# Refining a minibinder against a putative amidase

The target is a putative amidase domain-containing protein from Clostridiaceae.

Target sequence: MLNNSLQPYNRRDAVAYARQWALGRNPRYADFEKMGGDCTNFASQVLHAGGCPMNYSPNGWYYRSLNDRAPAWTSVKYLHRFLLYNRSTGPVAKETDLYGITLGDLIQLDFEDDGIYNHTPVVVEILPGERRLDKILIAAHTIDRIDYPVSNYTFQKIRFLHILGYRR

Starting binder: MTEEEAMRHLEEGMKYGPGDDAVALFYELADEMKNPELARKVRKVVKRIRKTARALTDPAIQAKRNREADEKRLRKQVKRLVELLEAD

Modelled complex:
């Protein structure tokens, strides 16, 4: 896989979408808040708003309706797997660190230190100065957050997912 | 949050695995609590909830367990969670 085959992820459009819908629900999508959590559905919408096309393969990343969606669209584990291993249509990411994360990227949190990640916030702002977790502000659903410092979460492990771009 | 809401939230999350994503809400609710001792108790109960949800959703574990007893255990755990949240 060559990086020159990737199309640029529109971080401005992604963040604008995240800010528009952080405290609301886009009616084009089902609301999973009372159905196990909406954080990954929200993150997937943000990636899509940033130009990433859906991947309709069996192990893809897509949303057609409440009952016709890929596991990767709404699940922390399967979104991570899709982003890291996707070789066809859709977004592609790599794991990075506090210094490599930027606007429109995703963070995932493990609340229990068991290697199972539970939450996927979206980076919407990085405050200037020394890079620290309290300078990384996120938007997320369930609970709805906007401009929320990562350090406000009580978590045991964190991973940073840098979106490299997408394939058509 | 009522017991019914918390149970529905877990049950929907359990359709897609052991409820790993669903428990995020409960951990976030603990982060918003004013009493740190109650928050600690909530996190402990949430860890137990996830263990029970895993037992209910993993075929290998379920083959060795009583489903009805695990479902009853989960409801008691969720009741305790809600009691702790309301005590704040």
């Amino acid at each position: 896989m060559l990086n020159n085959s990737l199309q640029p992820y529109n971080r401005r459009d992604a963040v604008a979408y995240a800010r528009q819908w952080a405290l609301g629900r886009n009616p084009r999508y089902a609301d999973f808040e009372k159905m196990g959590g909406d954080c990954t559905n929200f993150a997937s919408q943000v990636l899509h708003a940033g130009g990433c096309p859906m991947n309709y393969s069996p192990n893809g990343w897509y949303y057609r309706s409440l009952n016709d969606r890929a596991p990767a669209w709404t699940s922390v584990k399967y979104l991570h797997r899709f982003l890291l291993y996707n070789r066809s249509t859709g977004p592609v990411a790599k794991e990075t660190d506090l210094y490599g994360i930027t606007l429109g990227d995703l963070i995932q949190l493990d609340f229990e230190d068991d290697g199972i990640y539970n939450h996927t916030p979206v980076v919407v702002e990085i405050l200037p100065g020394e890079r620290r977790l309290d300078k990384i502000l996120i938007a997320a659903h369930t609970i709805d957050r906007i401009d929320y410092p990562v350090s406000n979460y009580t978590f045991q492990k964190i991973r940073f997912l840098h979106i490299l771009g997408y394939r058509r | 949050m009522t017991e019914e809401e918390a149970m529905r939230h877990l049950e929907e999350g359990m359709k897609y695995g052991p409820g790993d994503d669903a428990v995020a809400l409960f951990y976030e609710l603990a982060d918003e609590m004013k009493n740190p001792e109650l928050a600690r108790k909530v996190r402990k109960v949430v860890k137990r909830i996830r263990k029970t949800a895993r037992a209910l959703t993993d075929p290998a574990i379920q083959a060795k367990r009583n489903r009805e007893a695990d479902e009853k255990r989960l409801r008691k755990q969720v009741k305790r969670l809600v009691e702790l949240l309301e005590a704040d």

All structures and binding outcomes here are computed predictions, not measurements.

## Round 1: G17->L

Problem: The binder's loop residue G17 has no consistent target contact. What would you expect G17->L to do to binding, if anything?

Solution: It is predicted to strengthen it, and this variant becomes the parent, the design we build on. L17 nestles against target F32, G36 and T74, probably burying surface that glycine leaves uncovered.

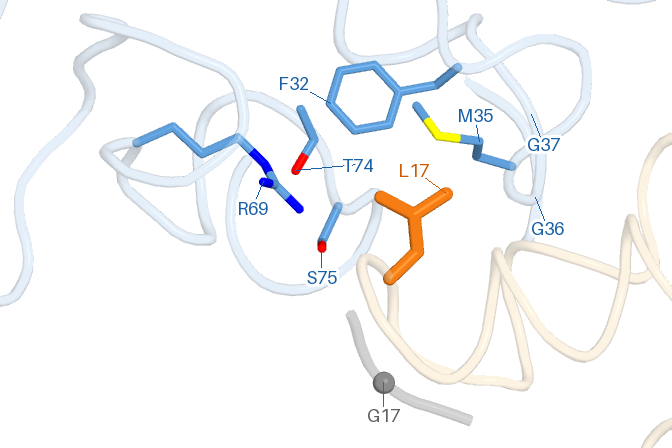
G17->L near target F32, G36 and T74, with the old binder overlaid on the new pose (old residue gray, new orange, target blue). Each close-up shows one of several predicted models, with close polar atoms joined by dashes; the discussion ignores those that don't recur across predictions.

## Round 2: E12->D

Problem: E12, in binder helix 1, rests against target M35. Relative to the parent, would E12->D raise or lower binding?

Solution: Lower it sharply, the prediction says, so the parent stays. D12 still touches M35, and the contacts don't explain the drop. Perhaps the shorter side chain holds its charge awkwardly near the greasy methionine.

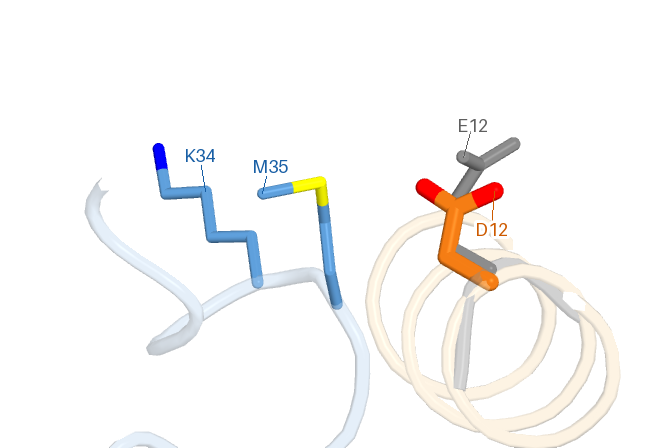
E12->D beside target K34 and M35.

## Round 3: G13->P

Problem: G13, also in helix 1, only grazes target M35 and G36. Is the binder worse than its parent after G13->P?

Solution: Yes, it is predicted to bind far worse, and G13 stays. No reliable bound arrangement emerges. Proline cannot donate a backbone hydrogen bond and probably disrupts the helix.

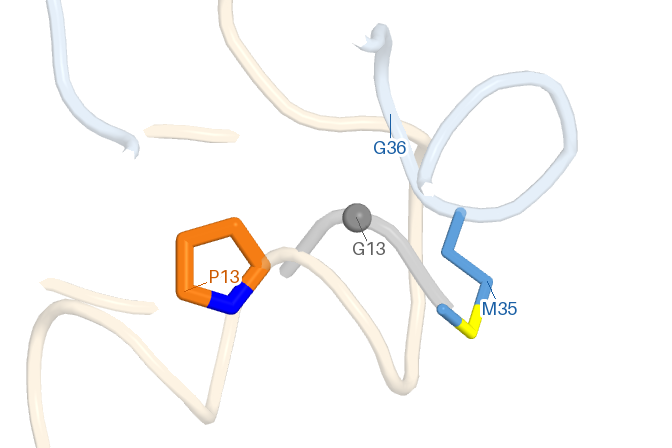
G13->P overlaid on the parent's pose, beside target M35 and G36.

## Round 4: E12->L

Problem: The binder's E12 still lies against target M35. Evaluate E12->L: better binder, worse or equivalent?

Solution: A better predicted binder, and the new parent. L12 keeps the M35 contact, while binder H9 now touches target K34 and binder D21 hydrogen-bonds to target S75. A nonpolar, helix-friendly leucine plausibly suits methionine better than either acid does.

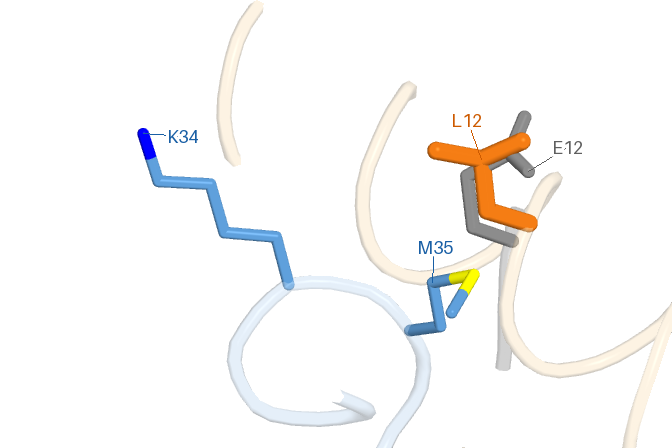
E12->L beside target K34 and M35.

## Round 5: Y16->T and V23->Q

Problem: Y16, in helix 1, leans on target M35 and L66, and its backbone hydrogen-bonds to target R69. V23, in helix 2, brushes target G36 and N118. Does the Y16->T, V23->Q variant gain or lose affinity?

Solution: It loses a great deal of predicted affinity and is dropped. T16 hardly reaches M35, and Q23 only skims N118. Losing the aromatic ring's packing is a likely cause, though neither mutation is tested alone.

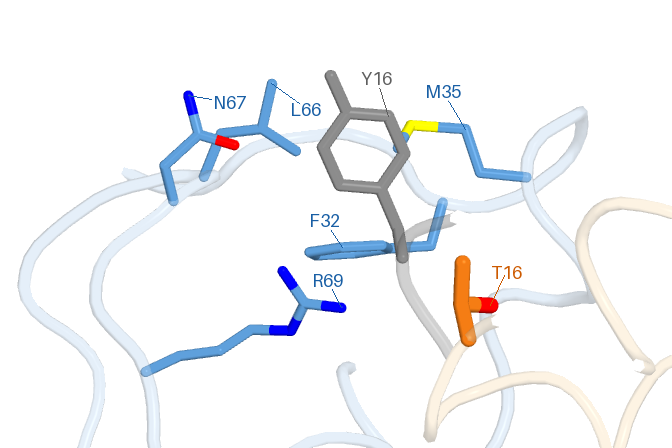
Y16->T near target M35, L66 and R69.

## Round 6: L25->G and D31->Q

Problem: In helix 2, L25 shares a backbone hydrogen bond with target G36. D31 touches target Y153 and T154, bonding to the latter's side chain and backbone. What would you expect from L25->G with D31->Q?

Solution: Stronger modelled binding, so both carry forward. G25 keeps the backbone bond. Q31 gives up the bond to T154's side chain but also reaches target F111, and binder E28 gains packing and hydrogen bonds with target T142. Glutamine's length may help, or removing leucine may let the helix settle.

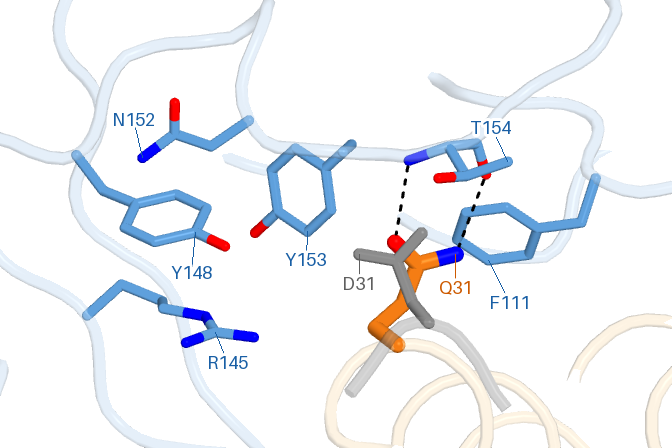
D31->Q near target F111, Y153 and T154.

## Round 7: G25->H

Problem: The binder's G25 meets target G36 backbone to backbone. Would G25->H raise or lower binding?

Solution: Neither: predicted binding is about the same, and G25 stays. H25 adds a hydrogen bond to target E33's backbone and touches target T142, but binder E28 loses its packing and side-chain bond there. The changes may cancel.

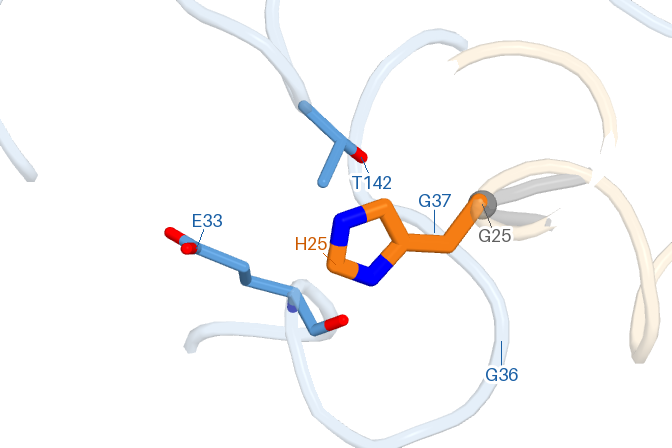
G25->H among target E33, G36, G37 and T142.

## Round 8: A24->N and E28->Q

Problem: In helix 2, A24 has a backbone bond to target G36. E28 sits against target H119, T142 and I143, hydrogen-bonding to T142 and I143. Is the binder worse after A24->N and E28->Q?

Solution: No, it is predicted to bind better and becomes the parent. N24 keeps the backbone bond and adds packing and a hydrogen bond with target N118. Q28 retains its packing but loses its hydrogen bonds. Binder D20 also gains a salt bridge to target K77. The benefit could come from asparagine's new partner, from burying less charge at position 28, or both.

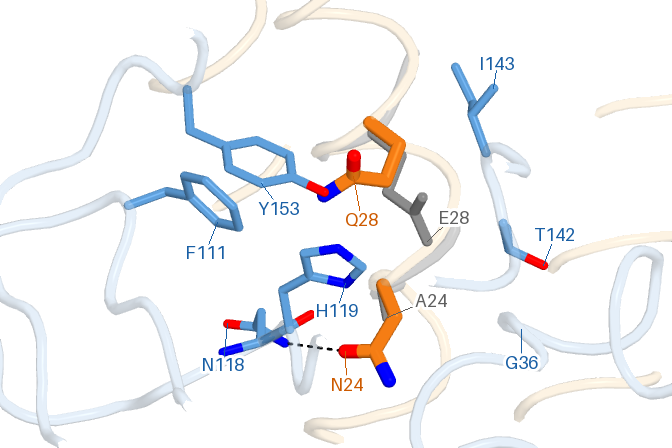
A24->N and E28->Q near target N118, H119, T142 and I143.

## Round 9: D21->T

Problem: D21, early in helix 2, hydrogen-bonds to target S75 and the backbone of target V76. Is D21->T better, worse or equivalent?

Solution: Far worse in the prediction, so D21 stays. T21 makes only glancing contact with target G36, T74 and S75, and binder D20 and N24 lose bonds made by their backbones. The carboxylate probably anchors this end of the helix.

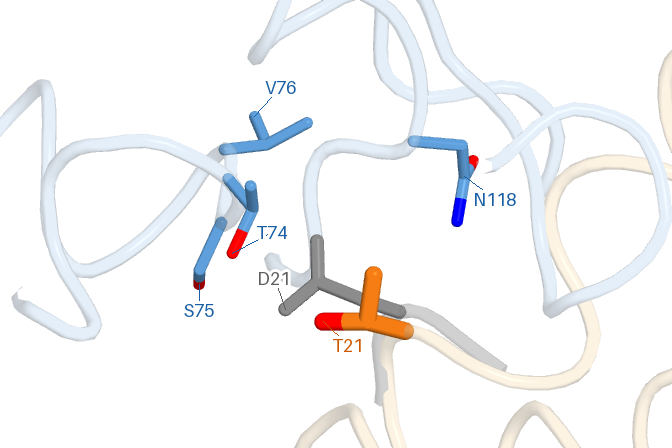
D21->T near target T74, S75, V76 and N118.

## Round 10: L12->F and E32->M

Problem: Binder L12 touches target M35. E32, in helix 2, touches target I143 and forms a salt bridge with target R145. Does combining L12->F and E32->M gain or lose affinity?

Solution: It loses predicted affinity, and the parent stands. F12 and M32 keep their packing partners, but the salt bridge disappears. Either that loss or phenylalanine's bulk could be responsible.

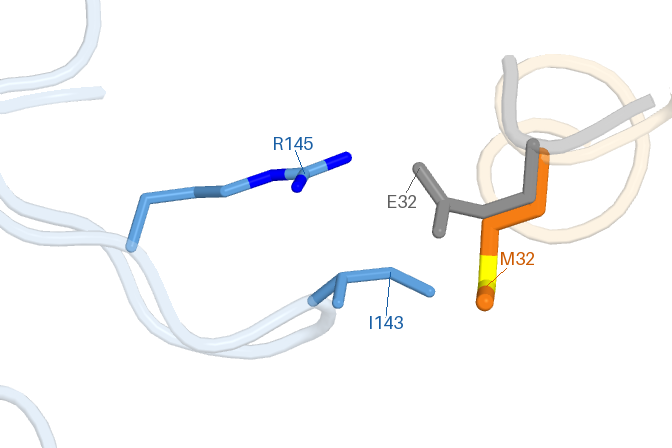
E32->M beside target I143 and R145.

## Round 11: P18->L and R50->T

Problem: The binder's loop residue P18 rests on target S75 and Y78. R50, in helix 3, pairs with target D114, touches target I116 and hydrogen-bonds to target N118. What should P18->L with R50->T do to binding?

Solution: Little, according to the prediction, and neither is kept. L18 holds only Y78, and T50 scarcely reaches I116. Other binder arginines may compensate: R43 forms a salt bridge with target E112, and R54 settles against I116.

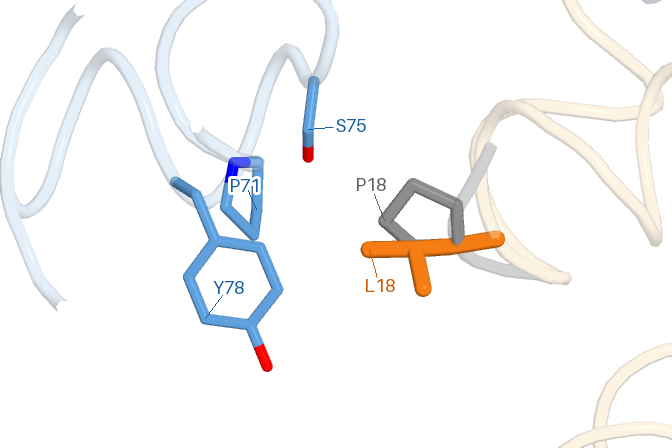
P18->L near target P71, S75 and Y78.

## Round 12: D20->L and R50->Y

Problem: D20, in helix 2, pairs with target K77, touches target I116 and bonds through its backbone to target N118. Binder R50 still engages target D114, I116 and N118. Would D20->L with R50->Y raise or lower binding?

Solution: Computed binding falls, so the parent stays. L20 keeps only I116, and Y50 finds no lasting partner. Since replacing R50 is tolerated in round 11, suspicion falls on D20's lost polar contacts, though tyrosine may carry its own cost.

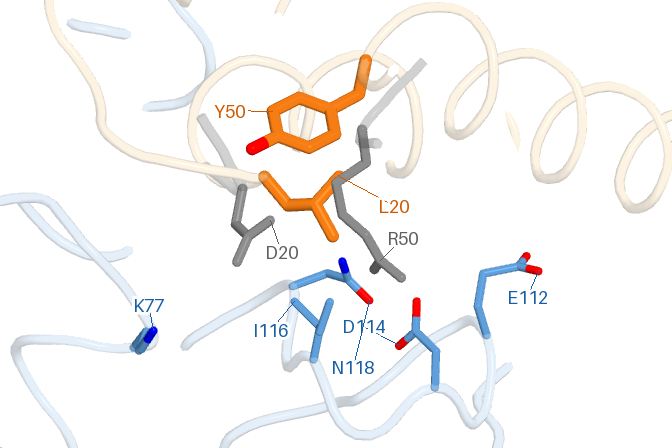
D20->L and R50->Y near target K77, D114, I116 and N118.

## Round 13: L12->F

Problem: Binder L12 lies against target M35. Is the binder worse after L12->F alone?

Solution: Yes, it is predicted to bind worse, and L12 stays. F12 still meets M35, but nearby binder H9 loses packing and a hydrogen bond with target G36. The rigid ring may fit less comfortably than leucine. This could also account for round 10, leaving the effect of E32->M unresolved.

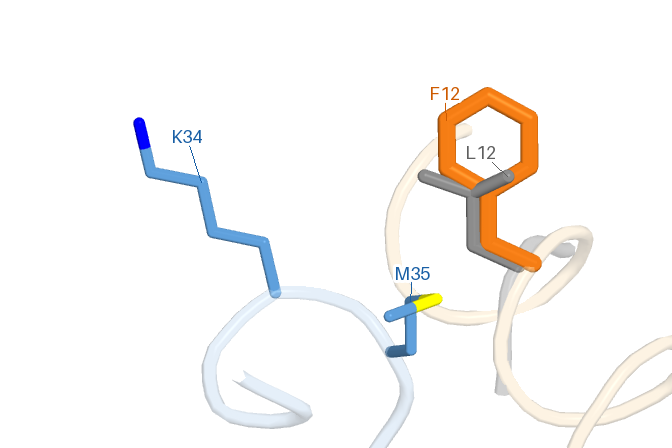
L12->F beside target K34 and M35.

## Round 14: R43->D

Problem: R43, in helix 3, lightly brushes target F111, E112 and T154. Evaluate R43->D: better, worse or equivalent?

Solution: Roughly equivalent as modelled, so R43 stays. D43 puts a negative charge near E112, while binder K47 gains packing with target D114. Water may soften the repulsion at this edge of the interface.

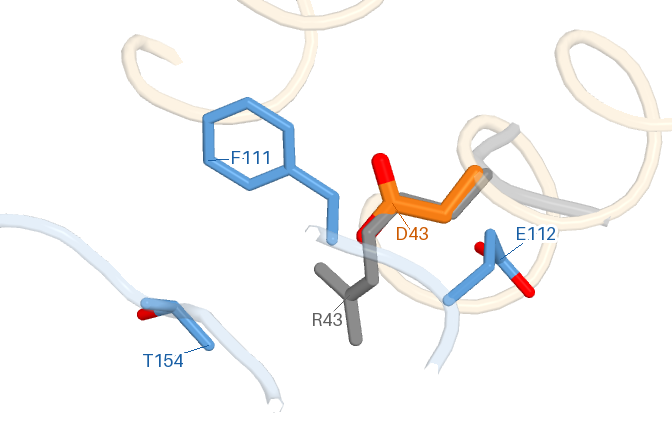
R43->D near target F111, E112 and T154.

## Round 15: P18->V and Q31->H

Problem: Binder P18 contacts target S75 and Y78. Binder Q31 lies against target Y153 and T154, bonding to T154's backbone. Does the P18->V, Q31->H variant gain or lose affinity?

Solution: It loses predicted affinity and is set aside. V18 keeps proline's partners. H31 still touches Y153 but trades T154 for hydrogen bonds to target Y148 and the backbone of target N152. That trade may be unfavorable, or the loop may miss proline's rigidity.

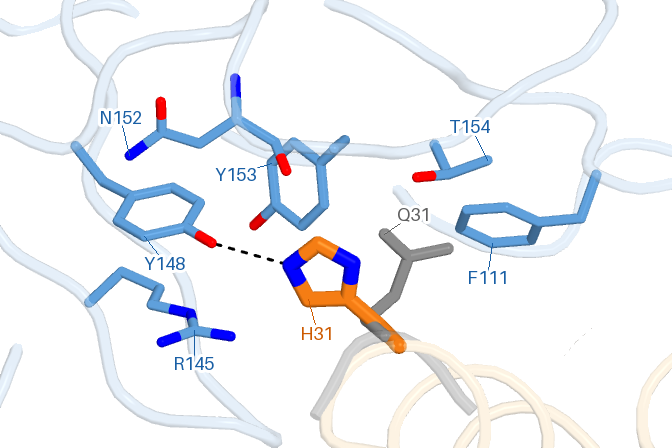
Q31->H near target Y148, N152, Y153 and T154.

## What this target wants

The best design comes from round 8 and carries E12->L, G17->L, A24->N, L25->G, E28->Q and D31->Q. It is predicted to bind far better than the start, with a confidently modelled interface.

Final binder: MTEEEAMRHLELGMKYLPGDDAVNGFYQLAQEMKNPELARKVRKVVKRIRKTARALTDPAIQAKRNREADEKRLRKQVKRLVELLEAD

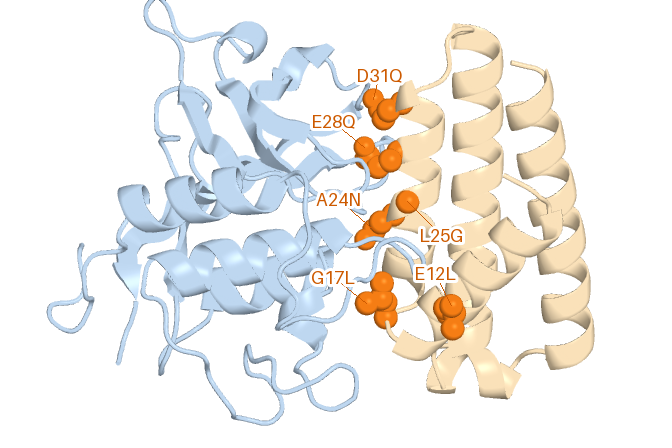
The final complex, with the target pale blue, the binder pale orange and side chains changed from the start as orange spheres.

Around target F32, M35 and T74, the predictions favor nonpolar packing from leucines at binder positions 12 and 17, probably supported by the ring of binder Y16.

Along helix 2 they favor well-placed polar groups, most clearly D21 against target S75 and V76. Paired mutations give more tentative support to D20 beside target K77, and to the neutral amides N24, Q28 and Q31 facing target N118, T142 and T154, respectively. Binder positions 25 and 43 look more forgiving.

The predictions argue against an acid or phenylalanine at binder position 12, proline at 13 and threonine at 21.